The target is a Streptococcus protein annotated as an antitoxin SocA-like Panacea domain-containing protein.

Target sequence: MNPALFVANYIIEFCADHDMEISNLKLQKILYYVNARSLVELGTPIFSDKIQKWQYGPVIPKVYHEFKEYGAFPLTRDAVRQQIVTLDTTADTFAVNVQDYHSEDIEHTDIIADTVRHLANYDSFELVELTHEHEIWKKDEYQIKNGTRNISYTDEEIREYFRKHEEARIWERAV

Starting minibinder sequence: MAKAALEELEIAKNSDNEDQKNFAIDLAYDIVGQILDDEDKKELAMFALEAQHSPESFEKFEKLTKKYLEENQ

Backbone model:
Amino acid sequence: MNPALFVANYIIEFCADHDMEISNLKLQKILYYVNARSLVELGTPIFSDKIQKWQYGPVIPKVYHEFKEYGAFPLTRDAVRQQIVTLDTTADTFAVNVQDYHSEDIEHTDIIADTVRHLANYDSFELVELTHEHEIWKKDEYQIKNGTRNISYTDEEIREYFRKHEEARIWERAV
Amino acid sequence: MAKAALEELEIAKNSDNEDQKNFAIDLAYDIVGQILDDEDKKELAMFALEAQHSPESFEKFEKLTKKYLEENQ
Repeated sequence: MNPALFVANYIIEFCADHDMEISNLKLQKILYYVNARSLVELGTPIFSDKIQKWQYGPVIPKVYHEFKEYGAFPLTRDAVRQQIVTLDTTADTFAVNVQDYHSEDIEHTDIIADTVRHLANYDSFELVELTHEHEIWKKDEYQIKNGTRNISYTDEEIREYFRKHEEARIWERAV
Repeated sequence: MAKAALEELEIAKNSDNEDQKNFAIDLAYDIVGQILDDEDKKELAMFALEAQHSPESFEKFEKLTKKYLEENQ
């Protein structure tokens, strides 16, 4: 399963190749919708990371913090993060794992590309408002607004919500 | 839309959550920047980047945001 940061890398590269602008804010929403589409159409998540419920909708914290230095500036190809370094603490000794980004390892790129094209016409605030209408965010709204942290979507709640609510599948709307 | 940017900044001003505050700053910039020419957008972007570092810098960004909204309405 690819980490979300490497799926994000792919999206950044795709946007650069097709003259589409993408900010960190919009990237978070695109990742959410790409993963929702994968859950509905393929029955599997497209990345391993959990998506959290923030005041401004879905966010993947590791991805958000990686690109935070750009603020709202467009992410260009030089933003791509070539490696992920992790500490493996499950063994008797600590191990350092390095995972390299290879764009050819990204699966279901047809789904990713089509979703990005559909969402290109939405601005970030519009996507925030749309995600606030989703019951799977709204049911936790009180806790989110009162500062409760680390509230995550589950894969099942995303899959079931988008299965039942075809109107939420904005990647199916005409462009 | 323009009012949405100012509302988000007012909420962020009092937030204890730096991630939410930074997201709100960037979101306000994204909204207002859409109505600005390239030079004004670049100016606002620099203030947005600085706004996360102090209440004083946040106030400067908020004032510039309000100024641009008034000038373009």

All structures and binding outcomes here are computed from models, and none is measured.

The first candidate is N17Y. The binder's Asn17 sits in a loop and only grazes the target's Arg149. The binder bearing N17Y is predicted to engage the target less tightly than the starting design, which remains the current lead. Tyr17 packs against Arg149, and a salt bridge appears between binder Lys41 and target Glu21. These added contacts do not explain the decline.

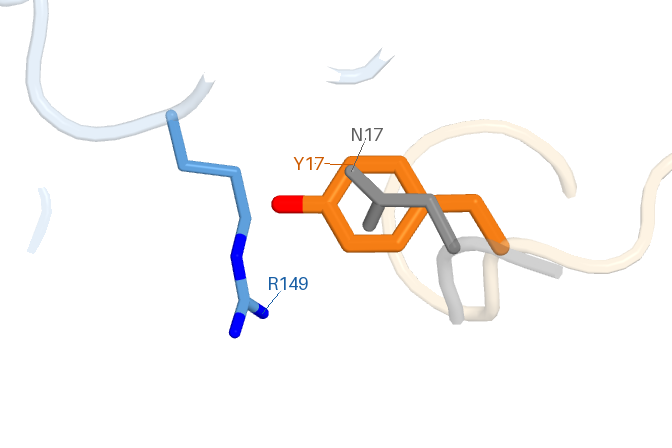
N17Y beside the target's Arg149, with the old side chain gray, the new one orange and target residues blue. Only one of the repeated predictions is pictured each time, with dashes for its possible hydrogen bonds; only those that persist from model to model count as bonds in the text.

E8D changes the binder's Glu8, in helix 1, which packs on and hydrogen-bonds to the target's Tyr56. Placed in the current lead, it shifts predicted binding unfavorably. Asp8 keeps the packing but loses the hydrogen bond, and binder Asp26 loses touch with target Leu25. The shorter side chain may leave a charge beside the aromatic ring with nothing to offset it.

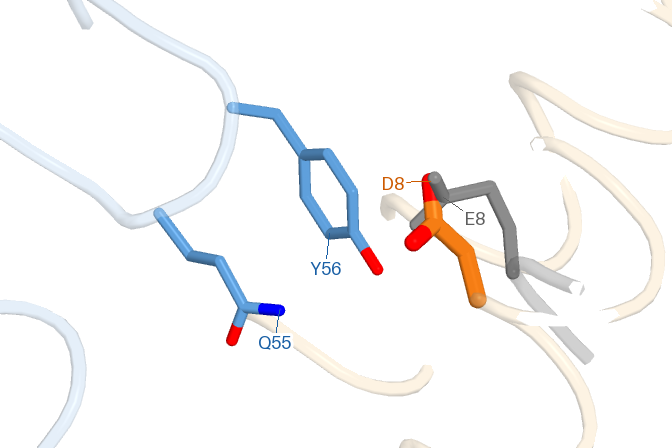
E8D with the target's Gln55 and Tyr56.

D26N alters the binder's Asp26, in helix 2, which rests on the target's Leu25, Gly71 and Ala72. The prediction is essentially no change from the current lead, and the replacement is not kept. Asn26 touches only Gly71 and Ala72. Elsewhere, binder Glu18 and Asp19 form salt bridges with target Lys68, and Asp19 reaches target Tyr64, so gains and losses may cancel.

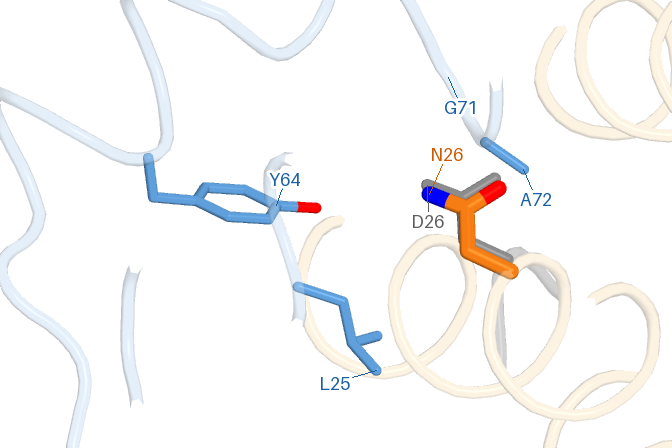
D26N among the target's Leu25, Tyr64, Gly71 and Ala72.

Next comes D19T/Q52E. The binder's Asp19, in helix 2, packs on target Trp54 and hydrogen-bonds to His65, while its Gln52, in helix 3, has no consistent partner. Introducing the pair sharply lowers predicted affinity, and the model cannot place the binder reliably. Losing the aspartate's bond is a plausible cause, but the two replacements cannot be separated.

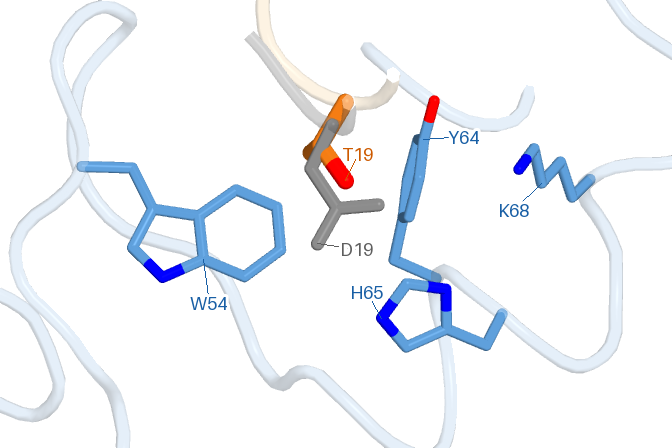
D19T near the target's Trp54, Tyr64, His65 and Lys68.

D19K/A24D changes the same aspartate along with the binder's Ala24, which lies against target Tyr56 from helix 2. This candidate is predicted to hold the target less tightly than the current lead. Its placement is uncertain, but lysine would bring positive charge near target Lys68, and aspartate would press a charge against Tyr56. Either could be costly.

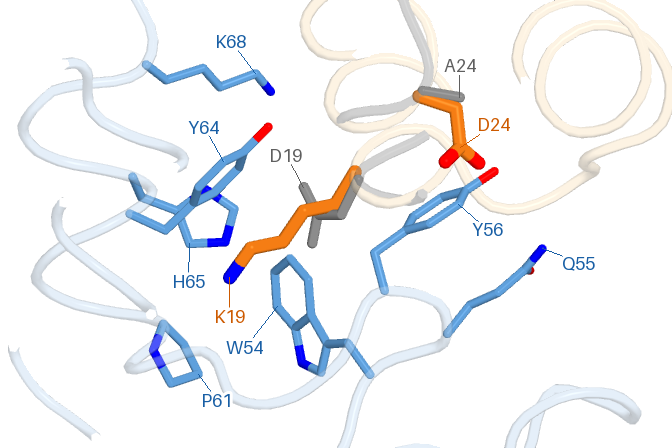
D19K/A24D laid onto the earlier design's pose, near the target's Trp54, Tyr56, His65 and Lys68.

A24L/Y29F replaces two helix 2 residues: the binder's Ala24, on target Tyr56, and its Tyr29, on target Ala72. Together they shift modelled binding unfavorably, and no dependable arrangement emerges. Leucine may be too large for the alanine's space, though the removal of the tyrosine hydroxyl could also matter.

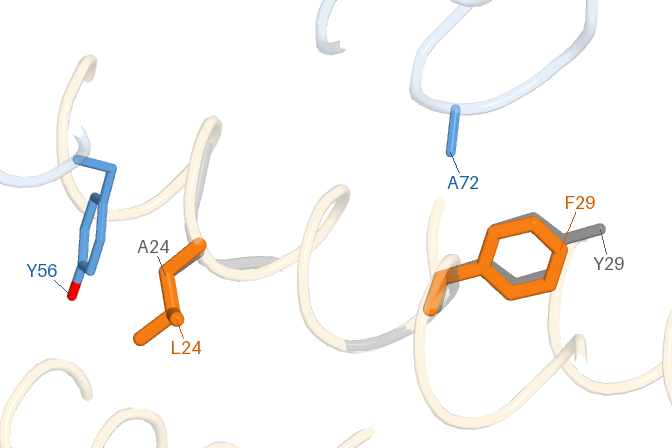
A24L/Y29F with the target's Tyr56 and Ala72.

E8A returns to the binder's Glu8, with its packing and hydrogen bond to target Tyr56. The prediction is a large improvement, and this candidate becomes the current lead. Ala8 hardly reaches Tyr56, but binder Ile11 now packs against it. A small nonpolar residue probably lets helix 1 settle beside the ring without the cost of stripping water from a carboxylate. A hydrogen bond does not always repay that cost.

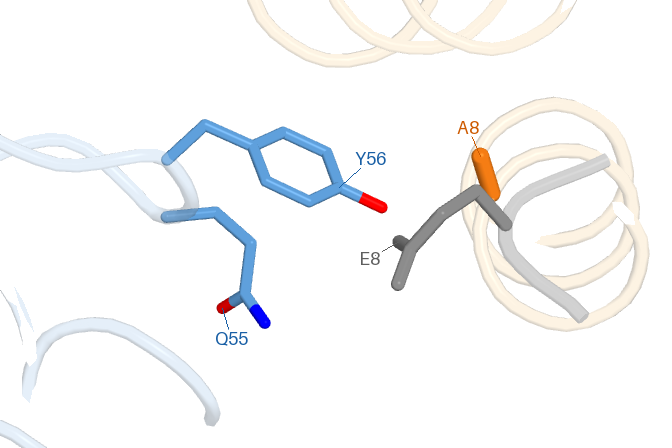
E8A beside the target's Gln55 and Tyr56.

D26N is now tried with Ala8 in place, where the binder's Asp26 touches target Leu25 and Gly71. Introducing it lowers predicted affinity. Asn26 keeps those contacts and adds Ala72, while binder Met1 reaches target Phe125 and binder Asn22 packs on and hydrogen-bonds to target Tyr64. The contacts offer no explanation, but the earlier neutral result suggests that this replacement's effect depends on its background.

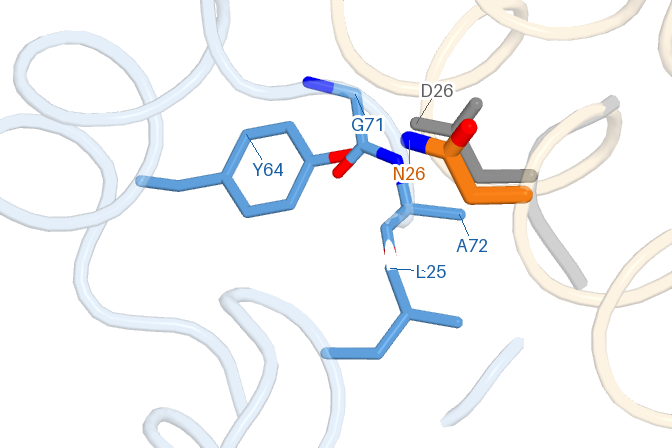
D26N in the Ala8 binder, with the target's Leu25, Tyr64, Gly71 and Ala72.

F23Q changes the binder's Phe23, in helix 2, which packs among the target's Leu25, Trp54, Tyr56, Val59 and Tyr64, with a backbone hydrogen bond to Tyr64. The binder bearing F23Q is predicted to engage the target more tightly, and it becomes the current lead. Gln23 retains only the packing on Trp54, Tyr56 and Tyr64. Binder Ile11 also leaves target Tyr56, and binder Asp26 leaves target Leu25. A flexible side chain may fit among these rings with less strain, although the contacts alone do not account for the gain.

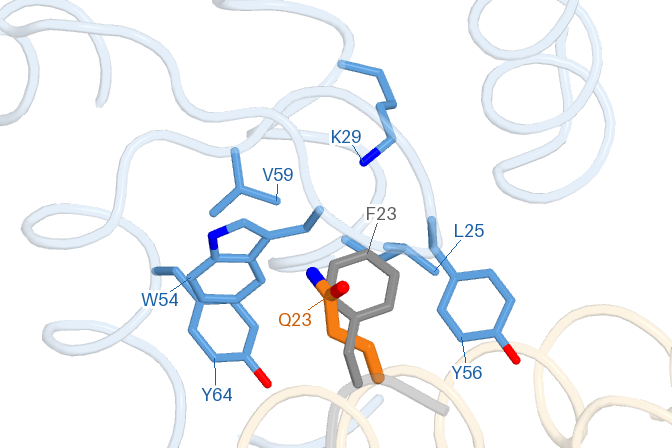
F23Q among the target's Leu25, Trp54, Tyr56, Val59 and Tyr64.

A24I/D30Q involves the binder's Ala24, against target Tyr56, and its Asp30, also in helix 2, which brushes target Asp123, Ser124 and Phe125. Placed in the current lead, the pair shifts predicted binding strongly for the worse, leaving the binder's position unresolved. Branched isoleucine may crowd Tyr56. Each larger residue tried at position 24 accompanies a decline, but always alongside another replacement.

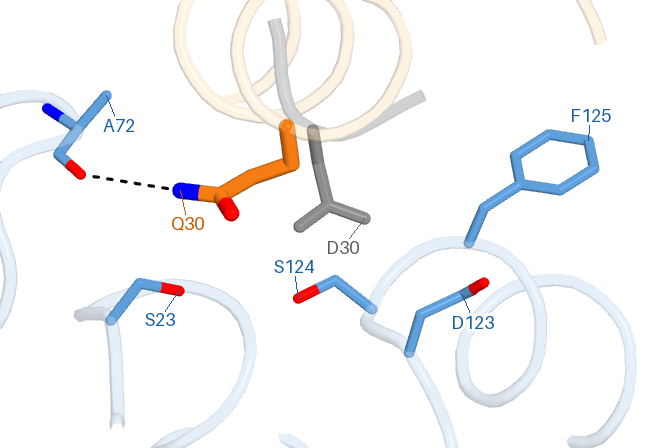
D30Q, from A24I/D30Q, near the target's Asp123, Ser124 and Phe125.

Q20V replaces the binder's Gln20, which packs on target Gln55 from helix 2. The prediction is a large regression from the current lead. The binder docks differently, with Val20 against target Gln83 and Val85. Valine is less comfortable in a helix and may weaken the original arrangement in this background, but the changed pose makes a local explanation doubtful.

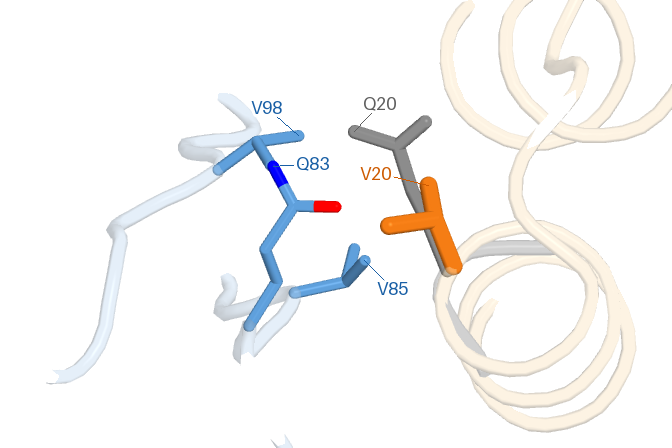
Q20V with the old binder laid onto the new pose, near the target's Gln83, Val85 and Val98.

N17D/A45L changes the binder's loop residue Asn17, at the fringe of target Arg149, and its Ala45, which touches target Phe73 from helix 3. Introducing both raises predicted affinity, and they are carried into the current lead. Asp17 forms a salt bridge with Arg149, while Leu45 covers target Ala72 as well as Phe73. Charge pairing and fuller nonpolar packing are both plausible benefits, and neither can be credited alone.

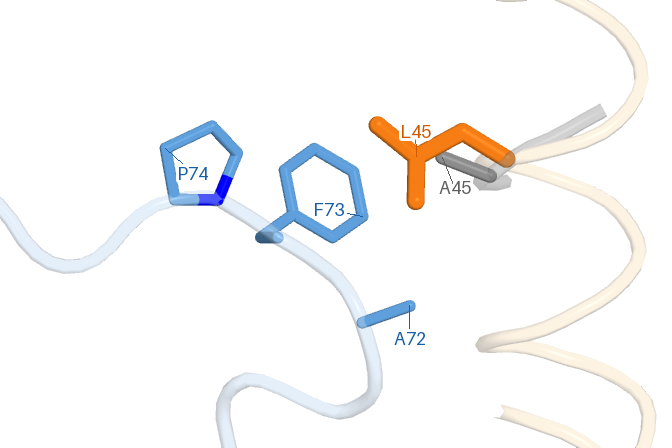
A45L, from N17D/A45L, with the target's Ala72, Phe73 and Pro74.

D26M revisits the binder's Asp26, which now packs on target Gly71 and Ala72 and hydrogen-bonds to the Ala72 backbone. This candidate is expected to bind less tightly than the current lead. Met26 extends the packing to target Leu25 and Tyr64 but cannot keep the bond. Since asparagine brings no gain either, a short carboxylate seems to suit this target loop better than extra nonpolar surface.

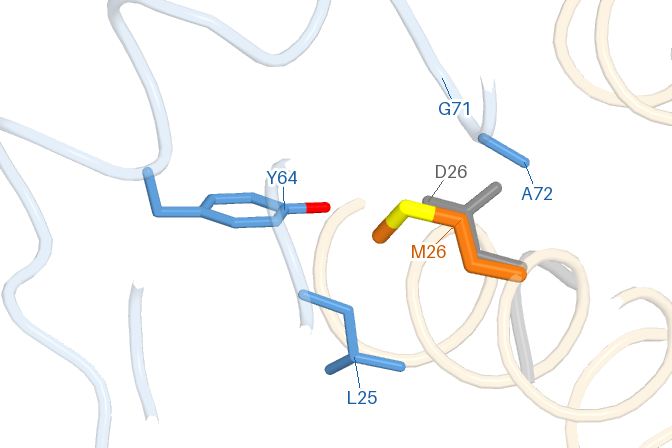
D26M among the target's Leu25, Tyr64, Gly71 and Ala72.

A8Q replaces the binder's Ala8, which only skims target Tyr56. It shifts predicted binding unfavorably. Gln8 restores packing and a hydrogen bond to Tyr56, and binder Leu27 gains target Ser124, but binder Met1 loses target Phe125. Because glutamine is uncharged, the drawback of the larger residues here probably includes their bulk or polarity.

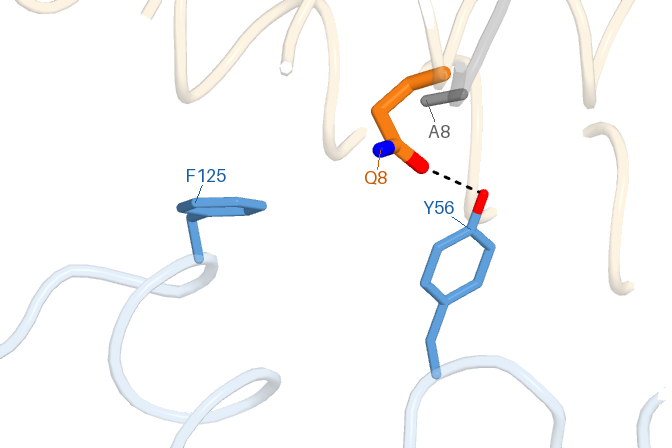
A8Q with the target's Tyr56 and Phe125.

D19E lengthens the binder's Asp19, which in the current lead packs on target Trp54, Tyr64 and His65, hydrogen-bonds to His65 and forms a salt bridge with Arg149. The prediction is a regression. Glu19 keeps only the Trp54 contact. The charge is unchanged, so the extra methylene probably carries the carboxylate out of position for its partners.

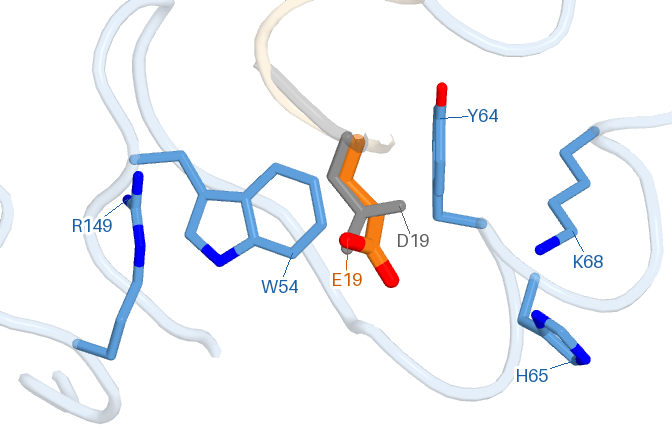
D19E among the target's Trp54, Tyr64, His65, Lys68 and Arg149.

A8Q/Q20V combines replacements at the binder's Ala8, just within reach of target Tyr56, and its Gln20, on target Gln55. Introducing them leaves predicted affinity about where it is, and the current lead stands. Gln8 packs on and hydrogen-bonds to Tyr56, and Val20 stays on Gln55. Binder Ile11, Gln23 and Leu27 gain target Tyr56, Leu25 and Ser124, respectively. Binder Met1 loses target Phe125, and binder Asp19 loses its Tyr64 packing and His65 bond. Each replacement is unfavorable alone, though Q20V was tried on an earlier lead, so their effects appear to depend on context.

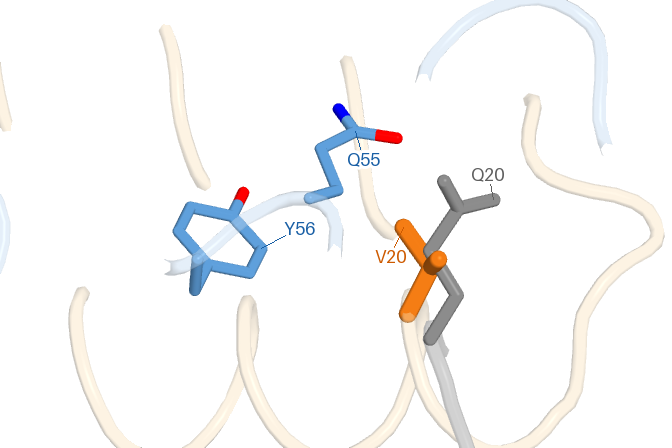
Q20V, from A8Q/Q20V, beside the target's Gln55 and Tyr56.

The best design overall carries E8A/N17D/F23Q/A45L. It is predicted to bind far better than the starting design, and its interface is modelled with confidence.

Final sequence: MAKAALEALEIAKNSDDEDQKNQAIDLAYDIVGQILDDEDKKELLMFALEAQHSPESFEKFEKLTKKYLEENQ

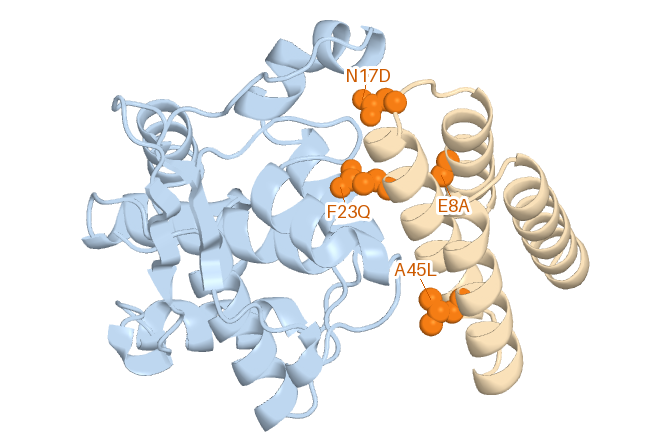
The whole final complex, with the target pale blue, the binder pale orange and side chains that differ from the start as orange spheres.

The predictions favor a binder whose helix 2 carries most of the interface. Binder position 19 suits aspartate, with the length and charge to meet target His65 and Arg149. Position 23 favors glutamine over phenylalanine among target Trp54, Tyr56 and Tyr64, and position 26 suits aspartate against the target's Ala72 backbone. Beside target Tyr56, alanine is favored at position 8 and, less certainly, at 24. Glutamine is the safer choice at 20.

Around this core, the predictions favor Asp17 and Leu45 together, facing target Arg149 and Phe73, respectively. The binder's Met46 and Leu49 also cover Phe73, and its Met1, Ala4, Leu27 and Ile31 pack on target Phe125, though none of these is varied here.

The predictions argue against larger polar residues at binder position 8, tyrosine at 17, a longer acid at 19 and methionine at 26, with weaker evidence against added bulk at 24. On this target, they reward well-placed charges and side chains sized to their space more consistently than added contacts.